Biochemist: An aspartate sits among the greasy side chains of a helix in our target, a transcriptional repressor from the Terrabacteria group. We begin with a minibinder of 87 residues.

Target: MRNSIQRNLVYDIIQVSCDHPTADMVYLRAKQTMPKISLGTVYRNLNELVELGKILRINVPGDSDRFDKMLVKHSHFFCEKCKSILDINEINLNDVVNEIEINNNIKILSNQISLYGICSKCQEKK

Starting binder: DREEEQERMLKLILRIYKVFLEVFEGDDDDDDDDYDLYINPQKDNNGNPYLVMTVKSGDDSEQYSFDLDVSEKDIKEALKEIKKKLQ

Predicted structure:
């Protein structure tokens, strides 16, 4: 079996998953199609896709890394108390990105925002 | 809704890969063939989701489009037709 097919499957799973899967969740989904795929193969393909800039790695303090599709208008909020990850509604960064490009004479191809704090449910708790 | 649509999309993608492997690598007769599979989710003018499936062999490629309700039988027939065109 070609490595490119395995990598494309891992990539396509990420592109349609909205729950920020861990490598184990991606593995369980990939096994539905490729029963003999190993967890090691999934990890290697996820790492390769991150290095190529095709997907995002989300580091979760004290927990397994999560993975997400590459979206320039997509932000993640991490609750430090309950460890949930919330997708923040589209944030329009066009003016900020344009200002940075002009002031530094560069072309920005992608960006990512990560926010850390306390979610509404956790704020309601004592 | 959006969550139901995305679950249907995931299930369809997994089914396409399963059938692709059955059609293109299920036979022992052609170990030298290098086929790649690419899937691009799309929306039509009315906002209805569909998938564009591309199969590449070297510089050649063939495409099929599927709505989310496509049967496995139709996926298999499309992939068999693509394999004939690329051979």
């Amino acid at each position: 079996m070609r490595n490119s097919i395995q990598r494309n499957l891992v990539y396509d799973i990420i592109q349609v998953s909205c729950d920020h899967p861990t490598a184990d969740m991606v593995y369980l989904r990939a096994k539905q199609t490729m029963p003999k795929i190993s967890l090691g193969t999934v990890y290697r393909n996820l790492n390769e896709l991150v290095e190529l800039g095709k997907i995002l790695r989300i580091n979760v303090p004290g927990d397994s890394d999560r993975f997400d599709k590459m979206l320039v208008k997509h932000s993640h909020f991490f609750c430090e108390k309950c460890k949930s990850i919330l997708d923040i509604n589209e944030i329009n960064l066009n003016d900020v990105v344009n200002e940075i490009e002009i002031n530094n004479n560069i072309k920005i191809l992608s960006n990512q925002i990560s926010l850390y704090g306390i979610c509404s449910k956790c704020q309601e708790k004592k | 809704d959006r969550e139901e649509e995305q679950e249907r999309m995931l299930k369809l993608i997994l089914r396409i890969y399963k059938v692709f492997l059955e059609v293109f690598e299920g036979d022992d007769d052609d170990d030298d063939d290098d086929y790649d599979l690419y899937i691009n989710p799309q929306k039509d003018n009315n906002g209805n989701p569909y998938l564009v499936m591309t199969v590449k062999s070297g510089d050649d490629s063939e495409q099929y489009s599927f709505d989310l309700d496509v049967s496995e039988k139709d996926i298999k027939e499309a992939l068999k037709e693509i394999k004939k065109k690329l051979q």

Structural biologist: That is target Asp12, near Leu9, Ile13 and Val16. The binder meets this site mainly with its first helix and first strand. All structures and binding effects here are predictions, and no binder has been made or tested.

Biochemist: The first binder mutant is Met9→Leu/Ile13→Leu/Lys18→Thr/Tyr35→Trp. Met9 and Ile13 rest against target Val16, Lys18 grazes target Thr33, and Tyr35 brushes target Arg2 and Ile5. What happens?

Structural biologist: A predicted gain, so this becomes the parent sequence. Leu13 spreads across target Asp12, Ile13 and Val16, and Thr18 hydrogen-bonds to target Thr33, including through the backbone. Binder Leu9 and Trp35 make only light contact. Broader packing and the new bonds probably help, though no change is isolated.

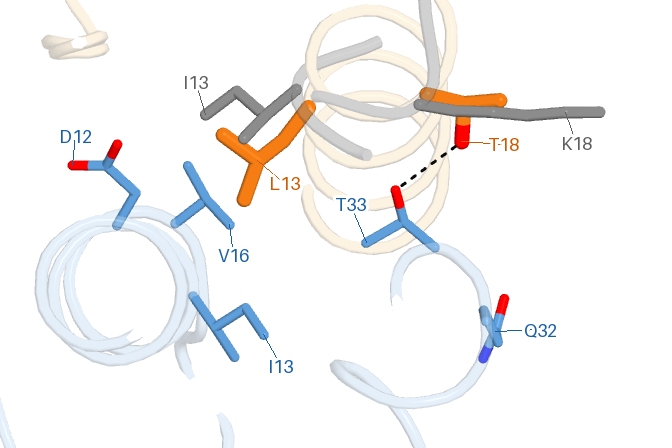
Ile13→Leu and Lys18→Thr near target Asp12, Ile13, Val16 and Thr33, with old side chains gray, new ones orange and target residues blue. Throughout, dashed lines are the polar contacts of just the one model drawn; the text goes by what most predictions agree on, which may be fewer bonds.

Biochemist: What about Tyr17→Phe/Tyr38→Phe? Tyr17 lies against target Ile5, Leu9, Asp12 and Thr33, hydrogen-bonding to Asp12 and the backbone of Asn8 and Leu9. Tyr38 leans on target Asn8.

Structural biologist: The predicted effect is strongly negative. Phe17 still packs but cannot make those bonds without a hydroxyl, and Phe38 shifts to target Tyr11. Binder Thr18 and Leu37 lose their hydrogen bonds too. I suspect the hydroxyl at 17 helps position the helix.

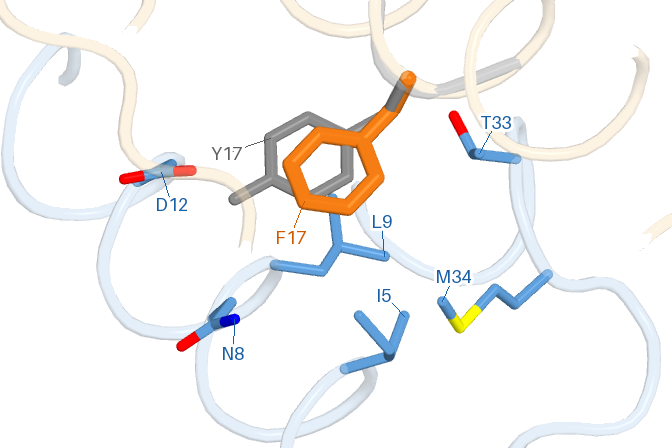
Tyr17→Phe, with the old binder laid onto the new pose, near target Asn8, Leu9, Asp12 and Thr33.

Biochemist: In Arg2→Ile/Leu51→Tyr, binder Arg2 has no stable target contact, and Leu51 just reaches target Val16.

Structural biologist: The prediction is essentially level, and the parent sequence stays. Neither new residue holds a contact, suggesting that these positions contribute little.

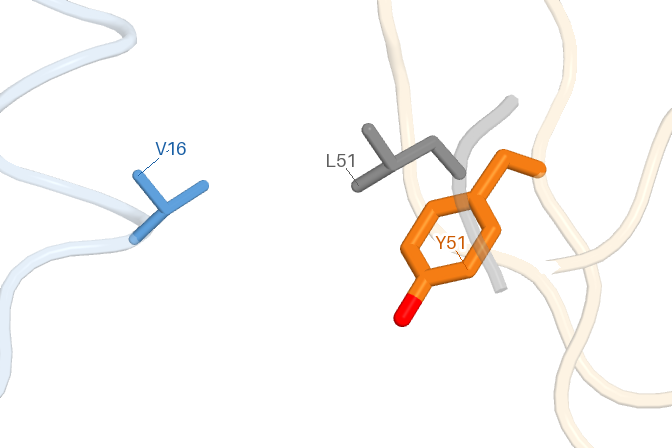
Leu51→Tyr beside target Val16.

Biochemist: And Asp31→Leu/Ile39→Val? Asp31, in a loop, skims target Arg2, while Ile39 has a backbone hydrogen bond to target Asp12.

Structural biologist: The predicted effect is positive, and both changes enter the parent sequence. Val39 keeps that bond, and Leu31 makes no lasting contact, so the contacts don't explain the improvement.

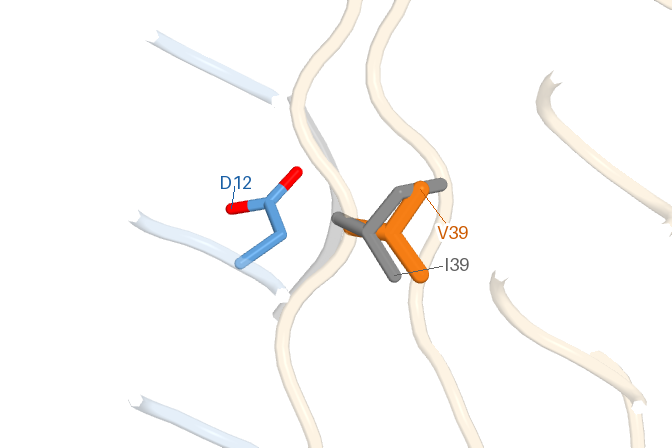
Ile39→Val beside target Asp12.

Biochemist: Take Phe20→Trp/Asp33→Gly. Phe20 lightly touches target Ile5, and binder Asp33 has no regular partner.

Structural biologist: Neither gain nor loss is predicted, so neither change is kept. Trp20 sits more fully against target Ile5 and Gly33 grazes target Arg2, but extra contact here apparently adds little.

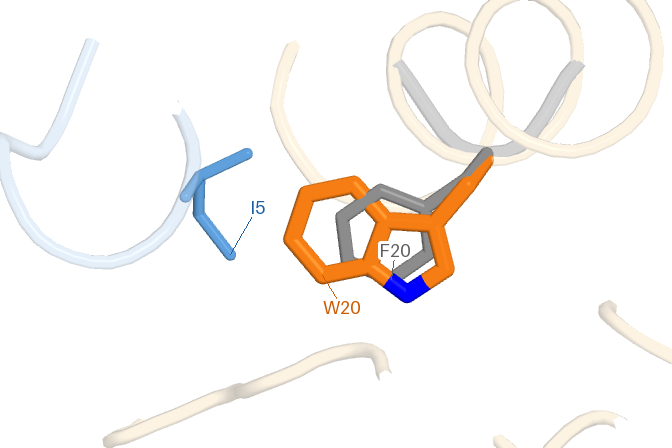
Phe20→Trp beside target Ile5.

Biochemist: How does Tyr17→Phe/Leu21→Asn fare? Tyr17 has its bonds around target Asp12, and Leu21 lies against target Met34.

Structural biologist: It brings a large predicted loss. Phe17 retains target Ile5, Leu9 and Thr33 but loses Asp12 and the hydrogen bonds, while polar Asn21 touches target Met1 instead. Both mutants containing Phe17 fall steeply, which implicates the missing hydroxyl, though each carries another change.

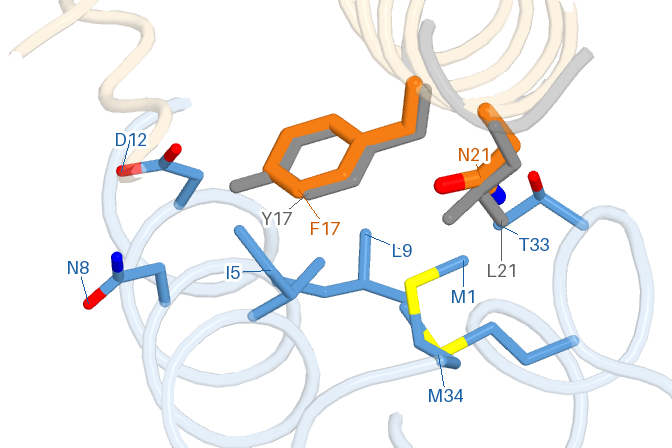
Tyr17→Phe and Leu21→Asn near target Met1, Leu9, Asp12 and Met34.

Biochemist: On the strand, there is Leu37→Gln/Tyr38→Gly. Both old residues meet target Asn8, Leu37 by a backbone hydrogen bond and Tyr38 by packing.

Structural biologist: A predicted loss. Gln37 preserves the bond, but Gly38 only skims target Asp12, and binder Tyr17 loses its bond to target Leu9. Glycine removes packing and adds flexibility, which may unsettle the strand.

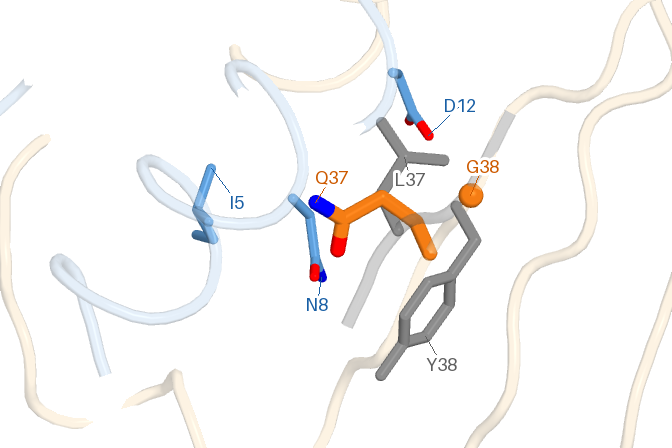
Leu37→Gln and Tyr38→Gly near target Ile5, Asn8 and Asp12.

Biochemist: Consider Leu13→Asn/Leu14→Phe/Leu21→Thr/Leu51→Ile. On the target, Leu13 covers Asp12, Ile13 and Val16, Leu14 meets Gln32 and Thr33, Leu21 meets Met34, and Leu51 brushes Val16.

Structural biologist: The predicted loss is severe, and no reliable binding arrangement emerges. Polar side chains at 13 and 21 plausibly suit their greasy partners poorly, but I cannot apportion the blame.

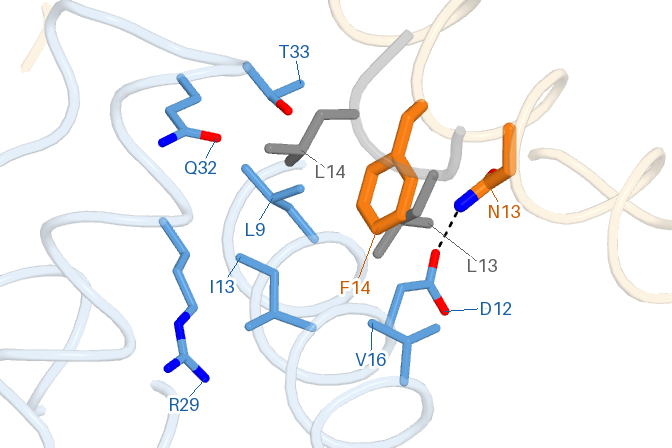
Leu13→Asn and Leu14→Phe near target Ile13, Val16, Gln32 and Thr33.

Biochemist: What of Leu14→Trp/Tyr17→Ser? Leu14 sits against target Gln32 and Thr33, and Tyr17 reaches across to target Asp12.

Structural biologist: Here the predicted effect is sharply negative. Trp14 adds a hydrogen bond to the backbone of target Gln32, but Ser17 touches only target Thr33, and binder Thr18 loses its bonds. Serine has a hydroxyl, yet is probably too short to place it where tyrosine does.

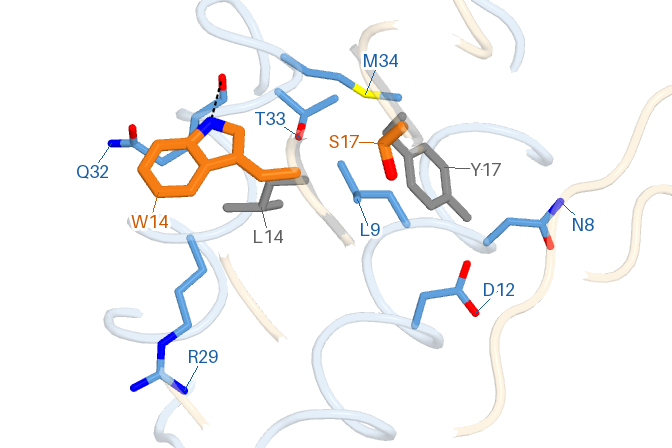
Leu14→Trp and Tyr17→Ser near target Asp12, Gln32 and Thr33.

Biochemist: Then Leu13→Pro/Tyr17→Ile, replacing the leucine over target Ile13 and Val16 and the tyrosine bonded to target Asp12.

Structural biologist: A heavy predicted loss, with the binder's placement too uncertain to read contacts. Proline tends to break helices, and isoleucine has neither ring nor hydroxyl, so either could be responsible.

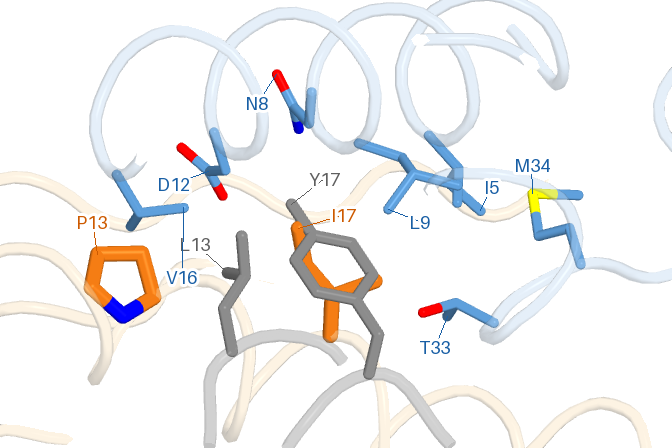
Leu13→Pro and Tyr17→Ile near target Leu9, Asp12 and Val16.

Biochemist: In Gln6→Ala/Tyr38→Lys, Gln6 contacts target Ser17 and Cys18, hydrogen-bonding to the latter's backbone. Tyr38 rests on target Asn8.

Structural biologist: This gives a predicted gain and is the new parent sequence. Ala6 still touches target Cys18, Lys38 keeps the packing against target Asn8, and binder Asp36 gains a hydrogen bond to that asparagine. Alanine favors helices and lysine might complement nearby target Asp12, but both explanations are conjecture.

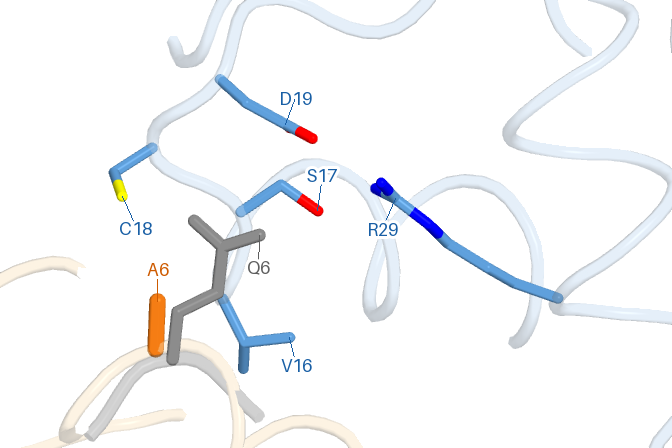
Gln6→Ala near target Val16, Ser17 and Cys18.

Biochemist: And Asp30→Ala/Lys76→Arg? Neither the loop aspartate nor the lysine in the binder's second helix holds a target contact.

Structural biologist: The predicted effect is about neutral, leaving the parent sequence in place. The new residues also stay clear of the target, which probably explains it.

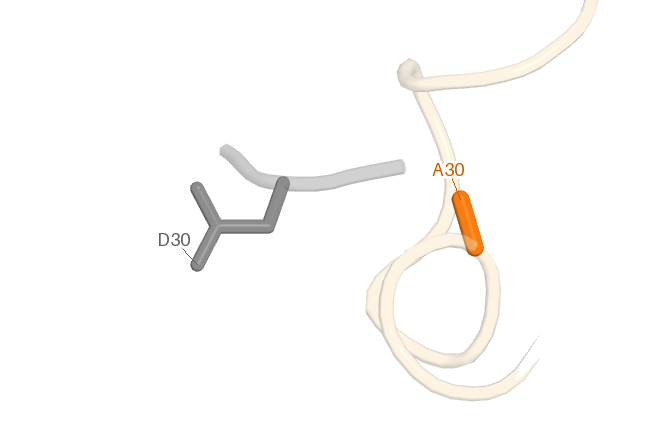
Asp30→Ala, with the old binder laid onto the new pose and no target residue close enough to draw.

Biochemist: How about Leu14→Pro/Asp33→Gln? Leu14 nestles against target Gln32 and Thr33, while Asp33 now grazes target Arg2.

Structural biologist: The result is a large predicted loss. Gln33 still grazes target Arg2, but Pro14 keeps only target Gln32. Binder Thr18 loses its bonds, and Leu21 leaves target Met34. Proline likely distorts the helix that carries them.

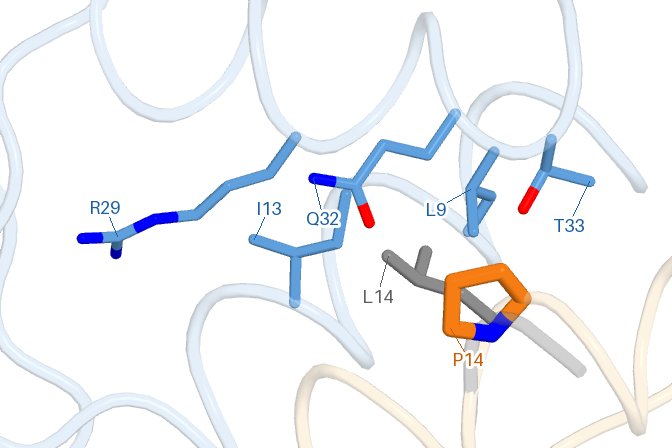
Leu14→Pro near target Arg29, Gln32 and Thr33.

Biochemist: With Asp30→Tyr/Leu37→Gln, Asp30 has no steady partner, and Leu37 bonds through its backbone to target Asn8.

Structural biologist: The predicted effect is negative. Tyr30 finds no partner either. Gln37 keeps the bond and adds contact with target Ile5, but binder Lys38 slips off target Asn8. Both Gln37 mutants decline, hinting that leucine helps seat the strand.

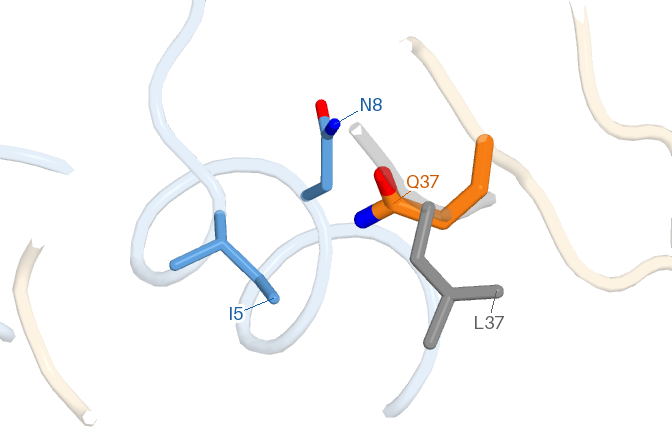
Leu37→Gln near target Ile5 and Asn8.

Biochemist: What follows from Ala6→Asp/Leu13→Ile? Ala6 touches target Cys18, and Leu13 spans target Asp12, Ile13 and Val16.

Structural biologist: A loss is predicted. Asp6 stays against target Cys18, but binder Ile13 reaches only target Val16, as in the starting design. Isoleucine branches nearer the backbone and seems to cover this patch less well, though the added charge at 6 may also matter.

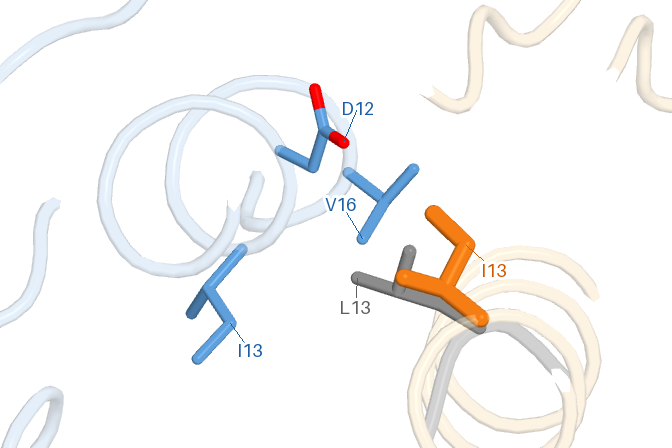
Leu13→Ile near target Asp12, Ile13 and Val16.

Biochemist: In Tyr17→Gln/Asp36→Ser, Tyr17 hydrogen-bonds to target Asp12 and the Leu9 backbone, and Asp36 to target Ser4 and Asn8.

Structural biologist: The predicted effect is deeply negative, with no dependable model of the complex. Glutamine can hydrogen-bond but presumably cannot replace the ring's packing, and serine may fall short of the aspartate's partners.

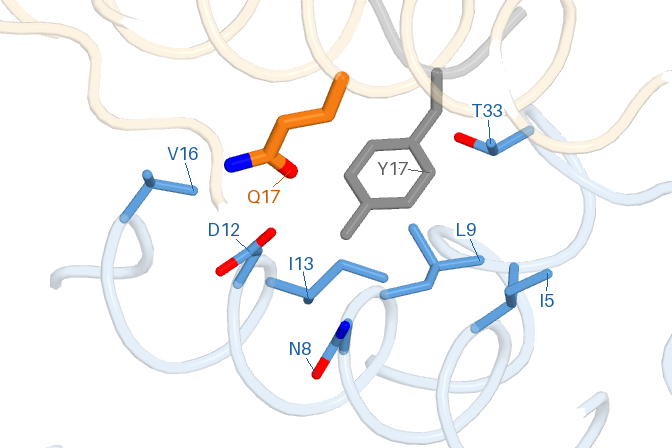
Tyr17→Gln near target Ile5, Leu9, Asp12 and Thr33.

Biochemist: And Glu3→Tyr/Leu9→Phe/Glu25→Ser/Leu37→Phe? Glu3 brushes target Cys18, Leu9 rests on target Val16, Glu25 skims target Met1, and Leu37 has its backbone bond to target Asn8.

Structural biologist: That is a predicted loss. Tyr3 settles against target Cys18, Phe9 and Phe37 keep the old contacts, and Ser25 has none. Binder Leu13 loses target Ile13, so the bulkier rings may disturb the fit.

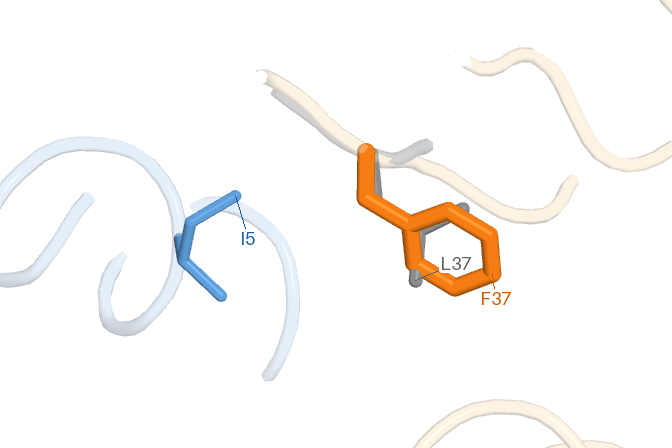
Leu37→Phe beside target Ile5.

Biochemist: Which design comes out best overall?

Structural biologist: The one carrying Gln6→Ala/Met9→Leu/Ile13→Leu/Lys18→Thr/Asp31→Leu/Tyr35→Trp/Tyr38→Lys/Ile39→Val. It shows a large predicted gain over the start, with a confidently modelled interface.

Final binder: DREEEAERLLKLLLRIYTVFLEVFEGDDDDLDDDWDLKVNPQKDNNGNPYLVMTVKSGDDSEQYSFDLDVSEKDIKEALKEIKKKLQ

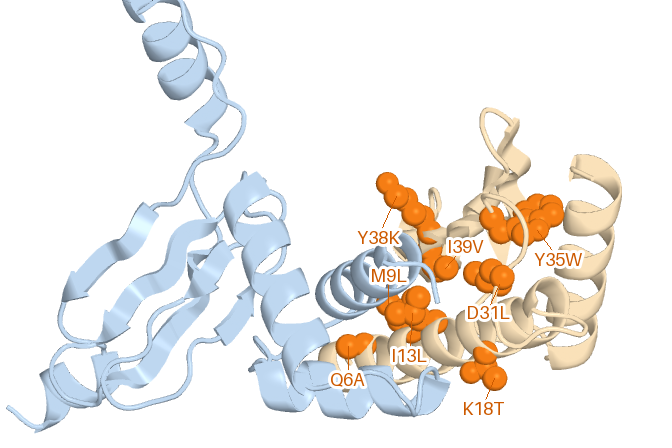
The final complex, with the target pale blue, the binder pale orange and side chains that differ from the start as orange spheres.

Biochemist: So what does this target want from a binder?

Structural biologist: On the binder helix, the predictions favor tyrosine at 17, its ring against target Ile5, Leu9 and Thr33 and its hydroxyl bonding to Asp12 and the Leu9 backbone. They favor leucines around it: 9, 10 and 13 over the target's Ile13 and Val16 patch, 14 against Gln32 and Thr33, and 21 against Met1 and Met34. Threonine at 18 supplies hydrogen bonds to target Thr33, and a small alanine suffices at 6.

Along the strand, they favor backbone bonds from Leu37 and Val39 to target Asn8 and Asp12, with binder Asp36 bonding to target Ser4 and Asn8 and Lys38 lying against Asn8. They disfavor replacing Tyr17 or Leu37, proline in the helix, glycine at 38, and polar residues at 13 or 21, although every one of these verdicts rests on combined changes.